Q: What chemical problem does this site on the eukaryotic CSD domain-containing protein pose?

A: Its strands expose aromatic side chains among charged ones, so a binder must cover greasy rings while accommodating the charges around them. Every structure and binding outcome here is computed, not measured.

Q: These are the sequences.

Target: MPDTGTVKWFNSQKGFGFITPDSGGEDLFVHQSAIHAEGFRSLGEGEKIEYVPVEEDGKMKATNVTGPHGNYVKGDNGGGGGGGRGGQAKPRAWPEGVEPSDGKQIGKVKWFNSEKGFGFIAPRSGEDDLFVHQSAISAPGFRSLMEEEEVEFKVIEERGKKKAIDVCGPHGEHVQGAPRNGGRHSGGY

Starting minibinder, 64 residues: PSPRETRMEASYILTELRRMLRRGESDRYARFLAGYATQAFNEGRPLLFAILLEEIGRYYLFPQ

The predicted pose of the binder on its target:
Amino acid sequence: MPDTGTVKWFNSQKGFGFITPDSGGEDLFVHQSAIHAEGFRSLGEGEKIEYVPVEEDGKMKATNVTGPHGNYVKGDNGGGGGGGRGGQAKPRAWPEGVEPSDGKQIGKVKWFNSEKGFGFIAPRSGEDDLFVHQSAISAPGFRSLMEEEEVEFKVIEERGKKKAIDVCGPHGEHVQGAPRNGGRHSGGY
Amino acid sequence: PSPRETRMEASYILTELRRMLRRGESDRYARFLAGYATQAFNEGRPLLFAILLEEIGRYYLFPQ
């Protein structure tokens, strides 16, 4: 009978995180290699999981991490929409007639490298492209952007460097983000 | 292009960009760096893109 817990956090770029056991006690380390996933091995914050605790070198960690009833985990993109693998999703265009949120402007993602966790957005205004870091992205799990996806964002200047922050989809919703697949995936991570 | 030729190309690009920074032209540096990286991405130049990604990370993620 496996133990149950909830994902506290998981960093897909570093490939590890921690879970909170339902039984209580200290949080347990989890490495991506222990995750039972259909595709890319990741975990979503707050996701319910099953696992087997093991002791290695005097340290406890979670192994054989699955979703409920031994199923594949959802991962950090499980709440964002379709999860299947078929054709590639089209980048979401900004809807006609929708104004951006106060203080934000609209732009199109030129590219986003999920492994490095950054990319560039071209403002619709035609101003210079803006750096965007994954930490500035509003997503339900793994923070990424899809090439050509349209978003809203604020511009800040930090130490003379202009950046996009508060990056959202239409109506302040989560971004679309990059699609996922098994192993190393485009746009994810 | 060969990996060696690509690294030479990257060296010329980075030298030009860093000269802009030494002259206090940080807005121009940022614009050209973004442009070179986007071009490498669009043209399917993975080694060149990777080298430019390292420069982007150094500039935006760490104090200069």

How do they meet?

A: Binder helices 2 and 3 lie across the target's W111, F118, F120 and F131. Mutations are always in the binder, and contact partners numbered above 100 belong to the target. Each variant is made from the template, the best design so far.

Q: Y59 on helix 3 lies against K161 and hydrogen-bonds to it through backbone; loop residue F62 grazes it. Are Y to N at position 59 and F to Y at position 62 beneficial?

A: No, they are predicted to be strongly detrimental, with no reliable pose. Asparagine may offer too little surface to the lysine's hydrocarbon stem.

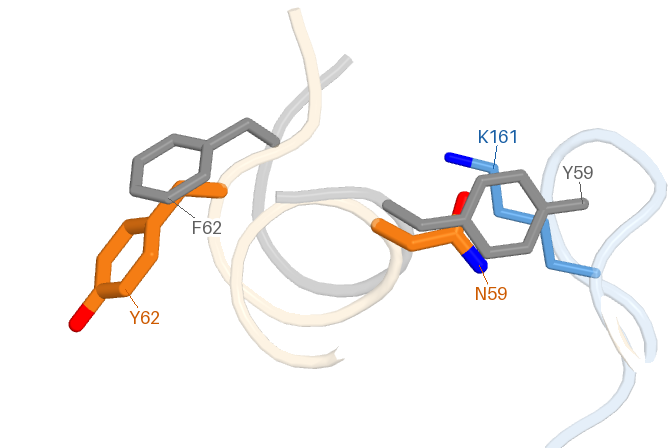
Y to N at position 59 and F to Y at position 62 near target K161, with old side chains gray, new ones orange and target residues blue. Here and below, any dashes link polar atoms that lie close in one sampled model; the text follows the consensus of the predictions, so the two can differ.

Q: F41 on helix 2 contacts W111 and E147; Y60 on helix 3 contacts F120, F131 and K161. How do F to Y at position 41 and Y to I at position 60 rank against the template?

A: The template is predicted to bind far more strongly. The variant cannot be placed confidently. Losing a ring at 60 could explain that, as could crowding at 41.

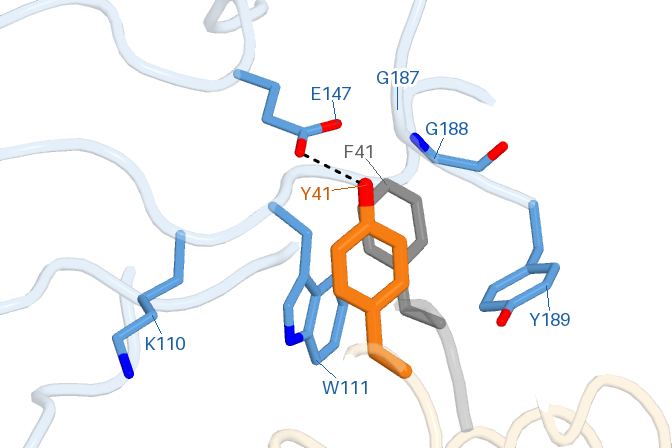
F to Y at position 41, with target W111, E147 and Y189.

Q: Evaluate G to L at position 35, on helix 2 without steady contact, and F to H at position 41, again beside W111 and E147.

A: A better binder is predicted, and it becomes the template. H41 keeps both partners and hydrogen-bonds to E147, so a small polar ring plausibly suits this aromatic and acidic spot. L35 makes no lasting contact but might stabilise the helix.

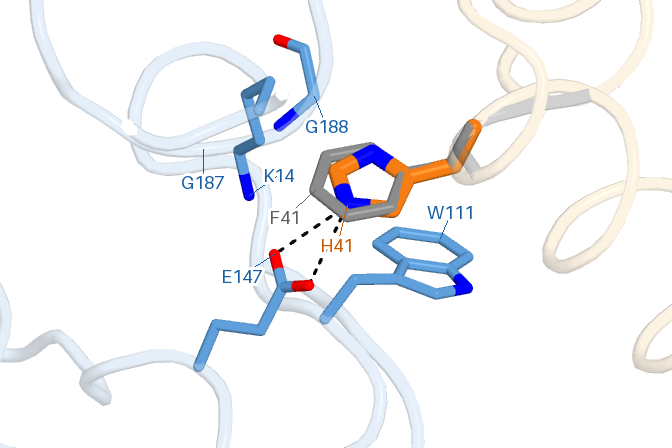
F to H at position 41, with target W111 and E147.

Q: A37 brushes W111, while L53 on helix 3 nestles against W111, N113, K116 and F118. Do A to K at position 37 and L to V at position 53 strengthen binding?

A: No, predicted binding weakens greatly, and no dependable pose emerges. Valine may be too short for this niche, and lysine may intrude beside W111.

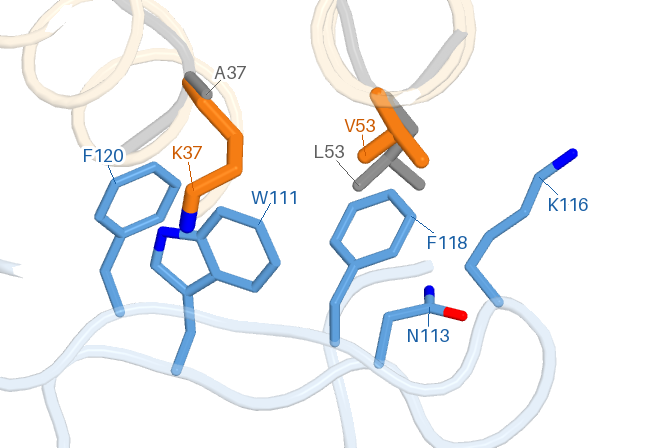
L to V at position 53 and A to K at position 37, with target W111, N113, K116 and F118.

Q: On helix 3, P46 has no steady partner and G57 skims F118. Characterise P to W at position 46 with G to M at position 57.

A: Predicted binding is impaired. W46 finds no partner, while M57 reaches K116 and F118 and the binder shifts. Added bulk at 57 may displace a better fit.

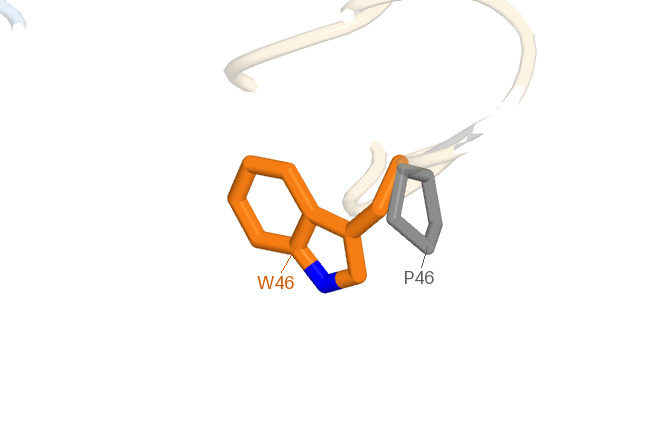
P to W at position 46, with no target residue near enough to draw.

Q: L61 on helix 3 covers F118, F131 and H133. Is L to K at position 61 beneficial, together with G to S at position 57, beside F118?

A: No, the pair is modelled as severely detrimental. S57 still only skims F118. K61 leaves the rings and sits near the similarly charged K161, while F62 meets F131 and H133 in a shifted pose. Lost nonpolar cover and repulsion are likely causes.

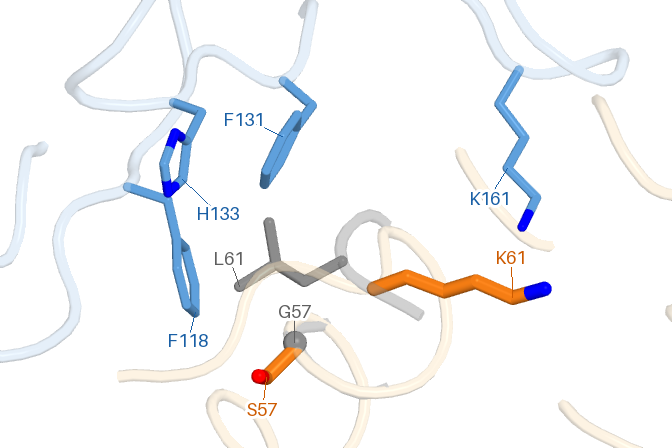
L to K at position 61 and G to S at position 57, with target F118, F131, H133 and K161.

Q: A34 rests on F120 and F49 on W111; N42 grazes E147 and G57 grazes F118. Rank this variant: A to G at position 34, N to Q at position 42, F to L at position 49 and G to A at position 57.

A: The template is expected to bind more strongly. The pose moves and A57 settles on F118, but G34 hardly reaches F120, and Q42 and L49 lose their partners. Thinner packing probably outweighs the gain.

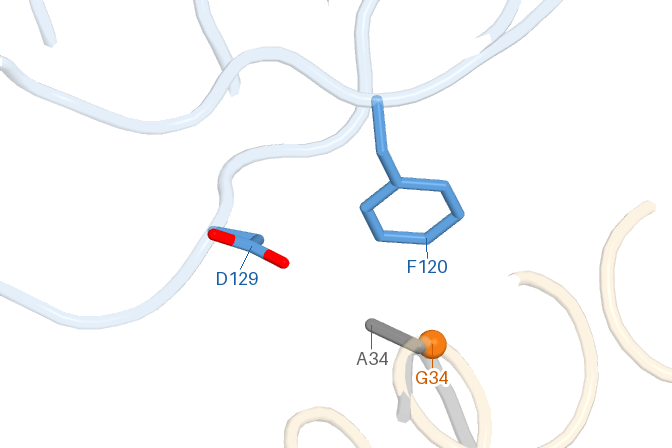
A to G at position 34, with target F120 and D129.

Q: Evaluate A to I at position 37, at the edge of W111, with L to N at position 61, over F118, F131 and H133.

A: A far worse binder is predicted, without a trustworthy pose. Asparagine, like lysine, seems a poor cover for those rings, though I37 may contribute.

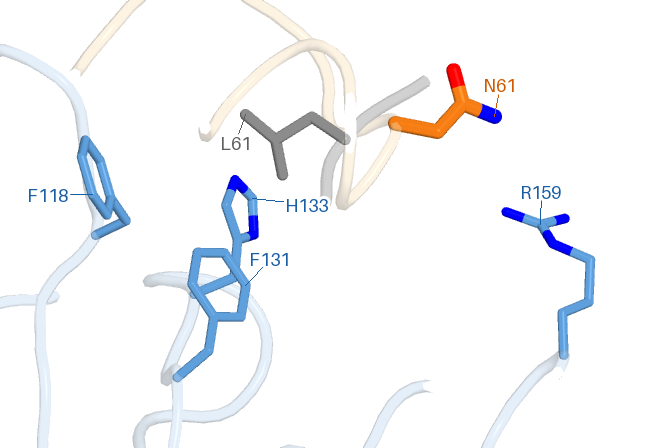
L to N at position 61, with target F118, F131 and H133.

Q: F49 on helix 3 contacts W111, and F62 grazes K161. Do F to M at position 49 and F to Y at position 62 strengthen binding?

A: No, predicted binding about matches the template, which stays. In a shifted pose, flexible M49 spans W111 and Y189, A37 meets W111, and Y62 remains peripheral. Its tolerance here points toward N59 as the first variant's problem.

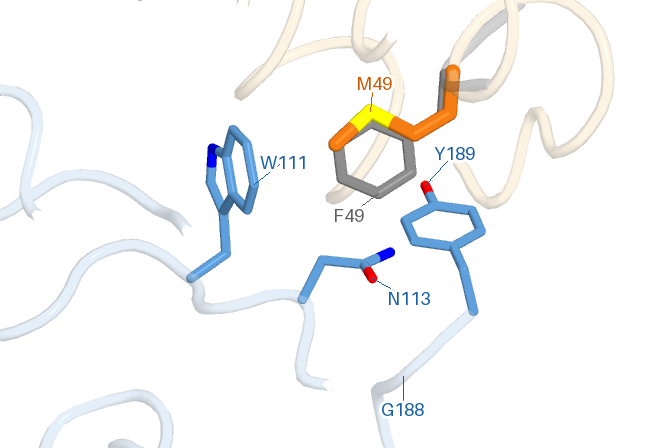
F to M at position 49, with target W111 and Y189.

Q: Characterise P to D at position 1, which lacks steady contact, with L to W at position 53, in the niche by W111 and F118.

A: Predicted binding is badly impaired, with no convincing pose. Tryptophan probably overfills a space that suits leucine.

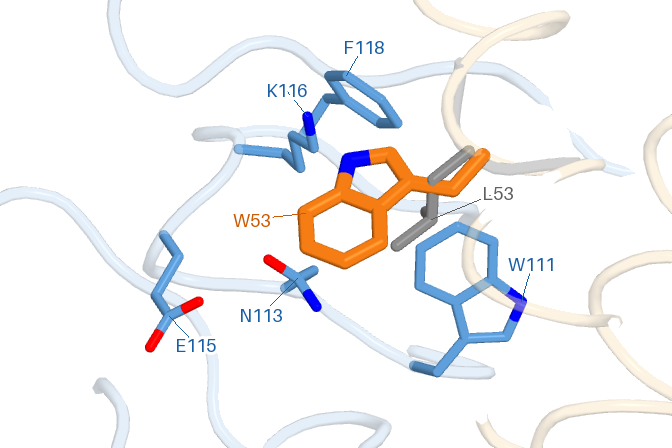
L to W at position 53, with target W111, N113, K116 and F118.

Q: Neither E5 on helix 1 nor loop residue G44 steadily touches the target. Are E to S at position 5 and G to D at position 44 beneficial?

A: No, they are computed to be highly detrimental, leaving the pose uncertain. Contacts do not explain this; perhaps the turn needs glycine's flexibility.

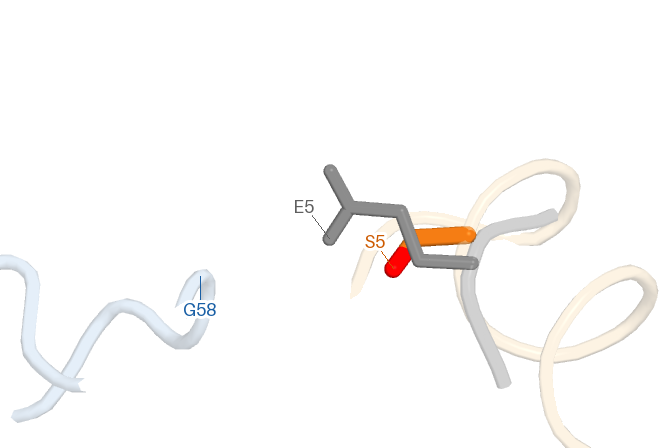
E to S at position 5, with target G58.

Q: A34 rests on F120; H41 contacts W111 and hydrogen-bonds to E147. Rank A to S at position 34 with H to R at position 41.

A: The template is predicted to be stronger. Yet S34 keeps F120 and hydrogen-bonds to D129, while R41 contacts W111 and Y189 and forms a salt bridge with E147. The new polar bonds may not repay the cost of shedding water.

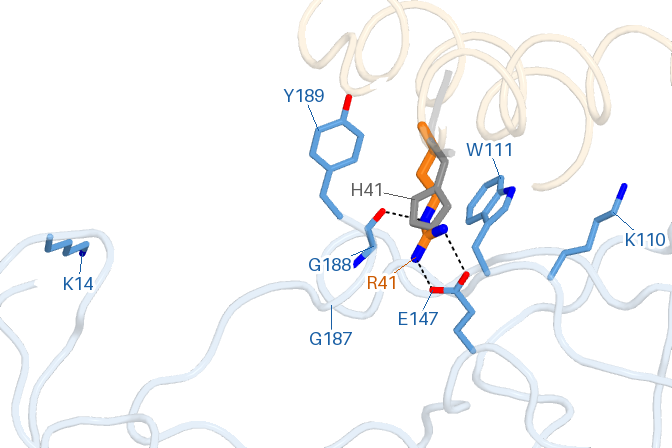
H to R at position 41, with target W111, E147 and Y189.

Q: Q39 and L52 lack steady partners, N42 grazes E147, and Y59 holds K161. Evaluate Q to R at position 39, N to H at position 42, L to F at position 52 and Y to W at position 59.

A: A better binder is predicted, and all these mutations enter the template. The pose adjusts, H42 hydrogen-bonds to E147, and W59 preserves the packing and backbone bond with K161. R39 and F52 stay off the target. The new bond or broader ring may help, but neither is isolated.

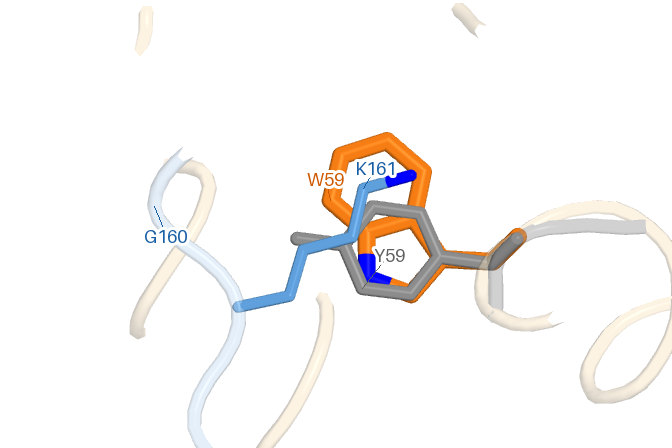
Y to W at position 59, with target G160 and K161.

Q: L53 fills its niche by W111, and G57 skims F118. Do L to K at position 53 and G to P at position 57 strengthen binding?

A: No, expected binding drops sharply, with no credible pose. Lysine would bring positive charge beside K116, and proline could break helix 3.

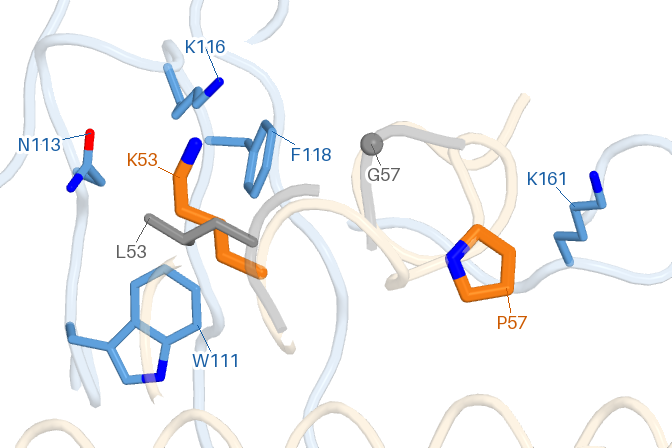
L to K at position 53 and G to P at position 57, with target W111, K116 and F118.

Q: E43 on helix 2 has no steady partner, and F62 grazes K161. Characterise E to Y at position 43 with F to E at position 62.

A: Predicted binding improves, giving a new template. Y43 stays off the target and E62 only grazes K161, but a shift lets H42 hydrogen-bond to the backbone of K110. An acid near target lysines might also help.

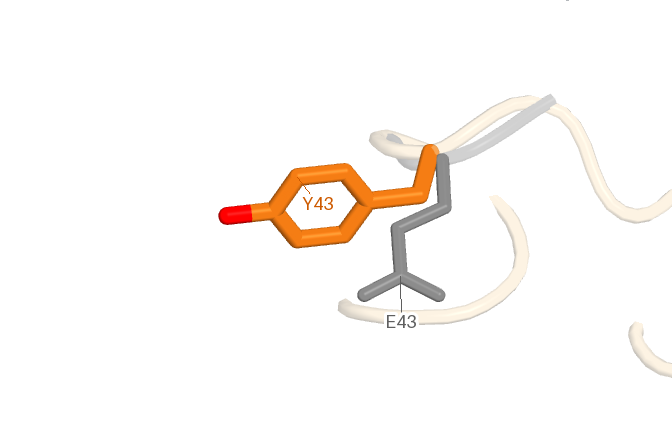
E to Y at position 43, with no target residue near enough to draw.

Q: P1 lacks steady contact, and F49 lies on W111. Are P to T at position 1 and F to M at position 49 beneficial?

A: Yes, the pair is predicted to be beneficial and is carried forward. M49 spans W111 and Y189, T1 has no partner, and the pose shifts, losing the bond from H42 to K110. Since M49 appeared earlier in a neutral variant, any benefit from it may depend on its surroundings.

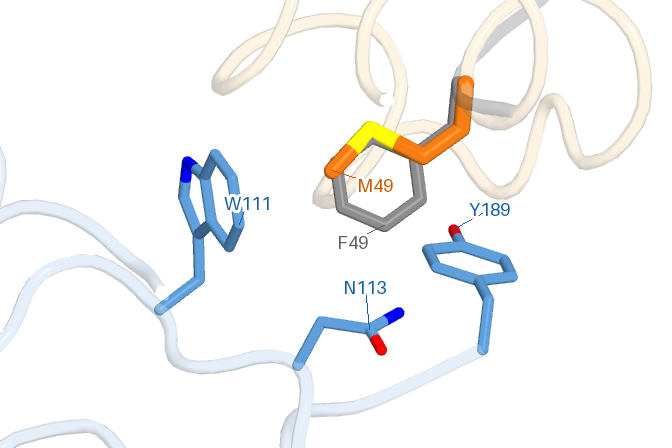
F to M at position 49, with target W111, N113 and Y189.

Q: E54 on helix 3 forms a salt bridge with K116, and W59 holds K161. Rank E to F at position 54 with W to L at position 59.

A: The template is predicted to bind far more strongly. The binder shifts, F54 has no partner, and L59 touches K161 without the backbone bond. Both lost lysine interactions probably matter.

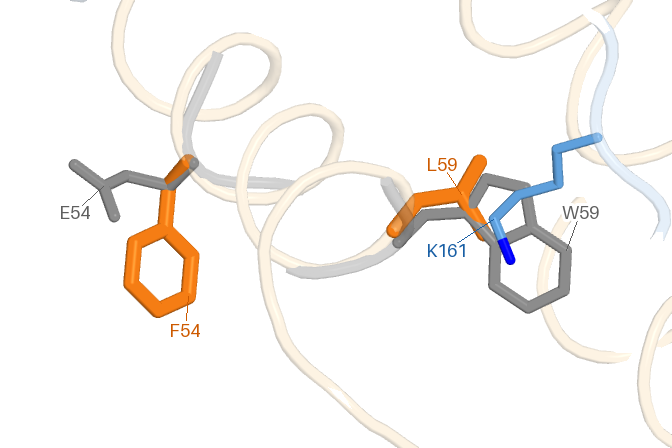
W to L at position 59 and E to F at position 54, with target K161.

Q: Which design is best overall?

A: The template carrying T1, L35, R39, H41, H42, Y43, M49, F52, W59 and E62. It is predicted to bind far better than the start, with a confidently modelled interface.

Final sequence: TSPRETRMEASYILTELRRMLRRGESDRYARFLALYATRAHHYGRPLLMAIFLEEIGRWYLEPQ

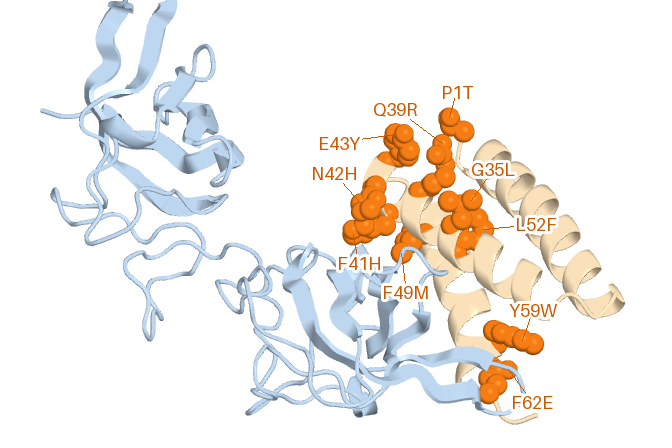
The final complex, with the target pale blue, the binder pale orange and side chains that differ from the start as orange spheres.

Q: What does this target want from a binder?

A: The predictions favor nonpolar cover for its rings, supplied by the binder's A34, M49, L53, I56, Y60 and L61, with leucine's size and character suiting 53 and 61. Around that core they favor histidines at 41 and 42 for E147, an aromatic at 59 for K161, and an acid at 54 for K116. R31 pairing with D128 and T38 bonding to W111 persist, though untested.

Mutations came in groups, so individual blame is inferred. Still, the predictions argue against polar or charged residues at 53 and 61, resizing 53, enlarging A37 or G57, replacing G44, and assuming that extra contacts mean stronger binding.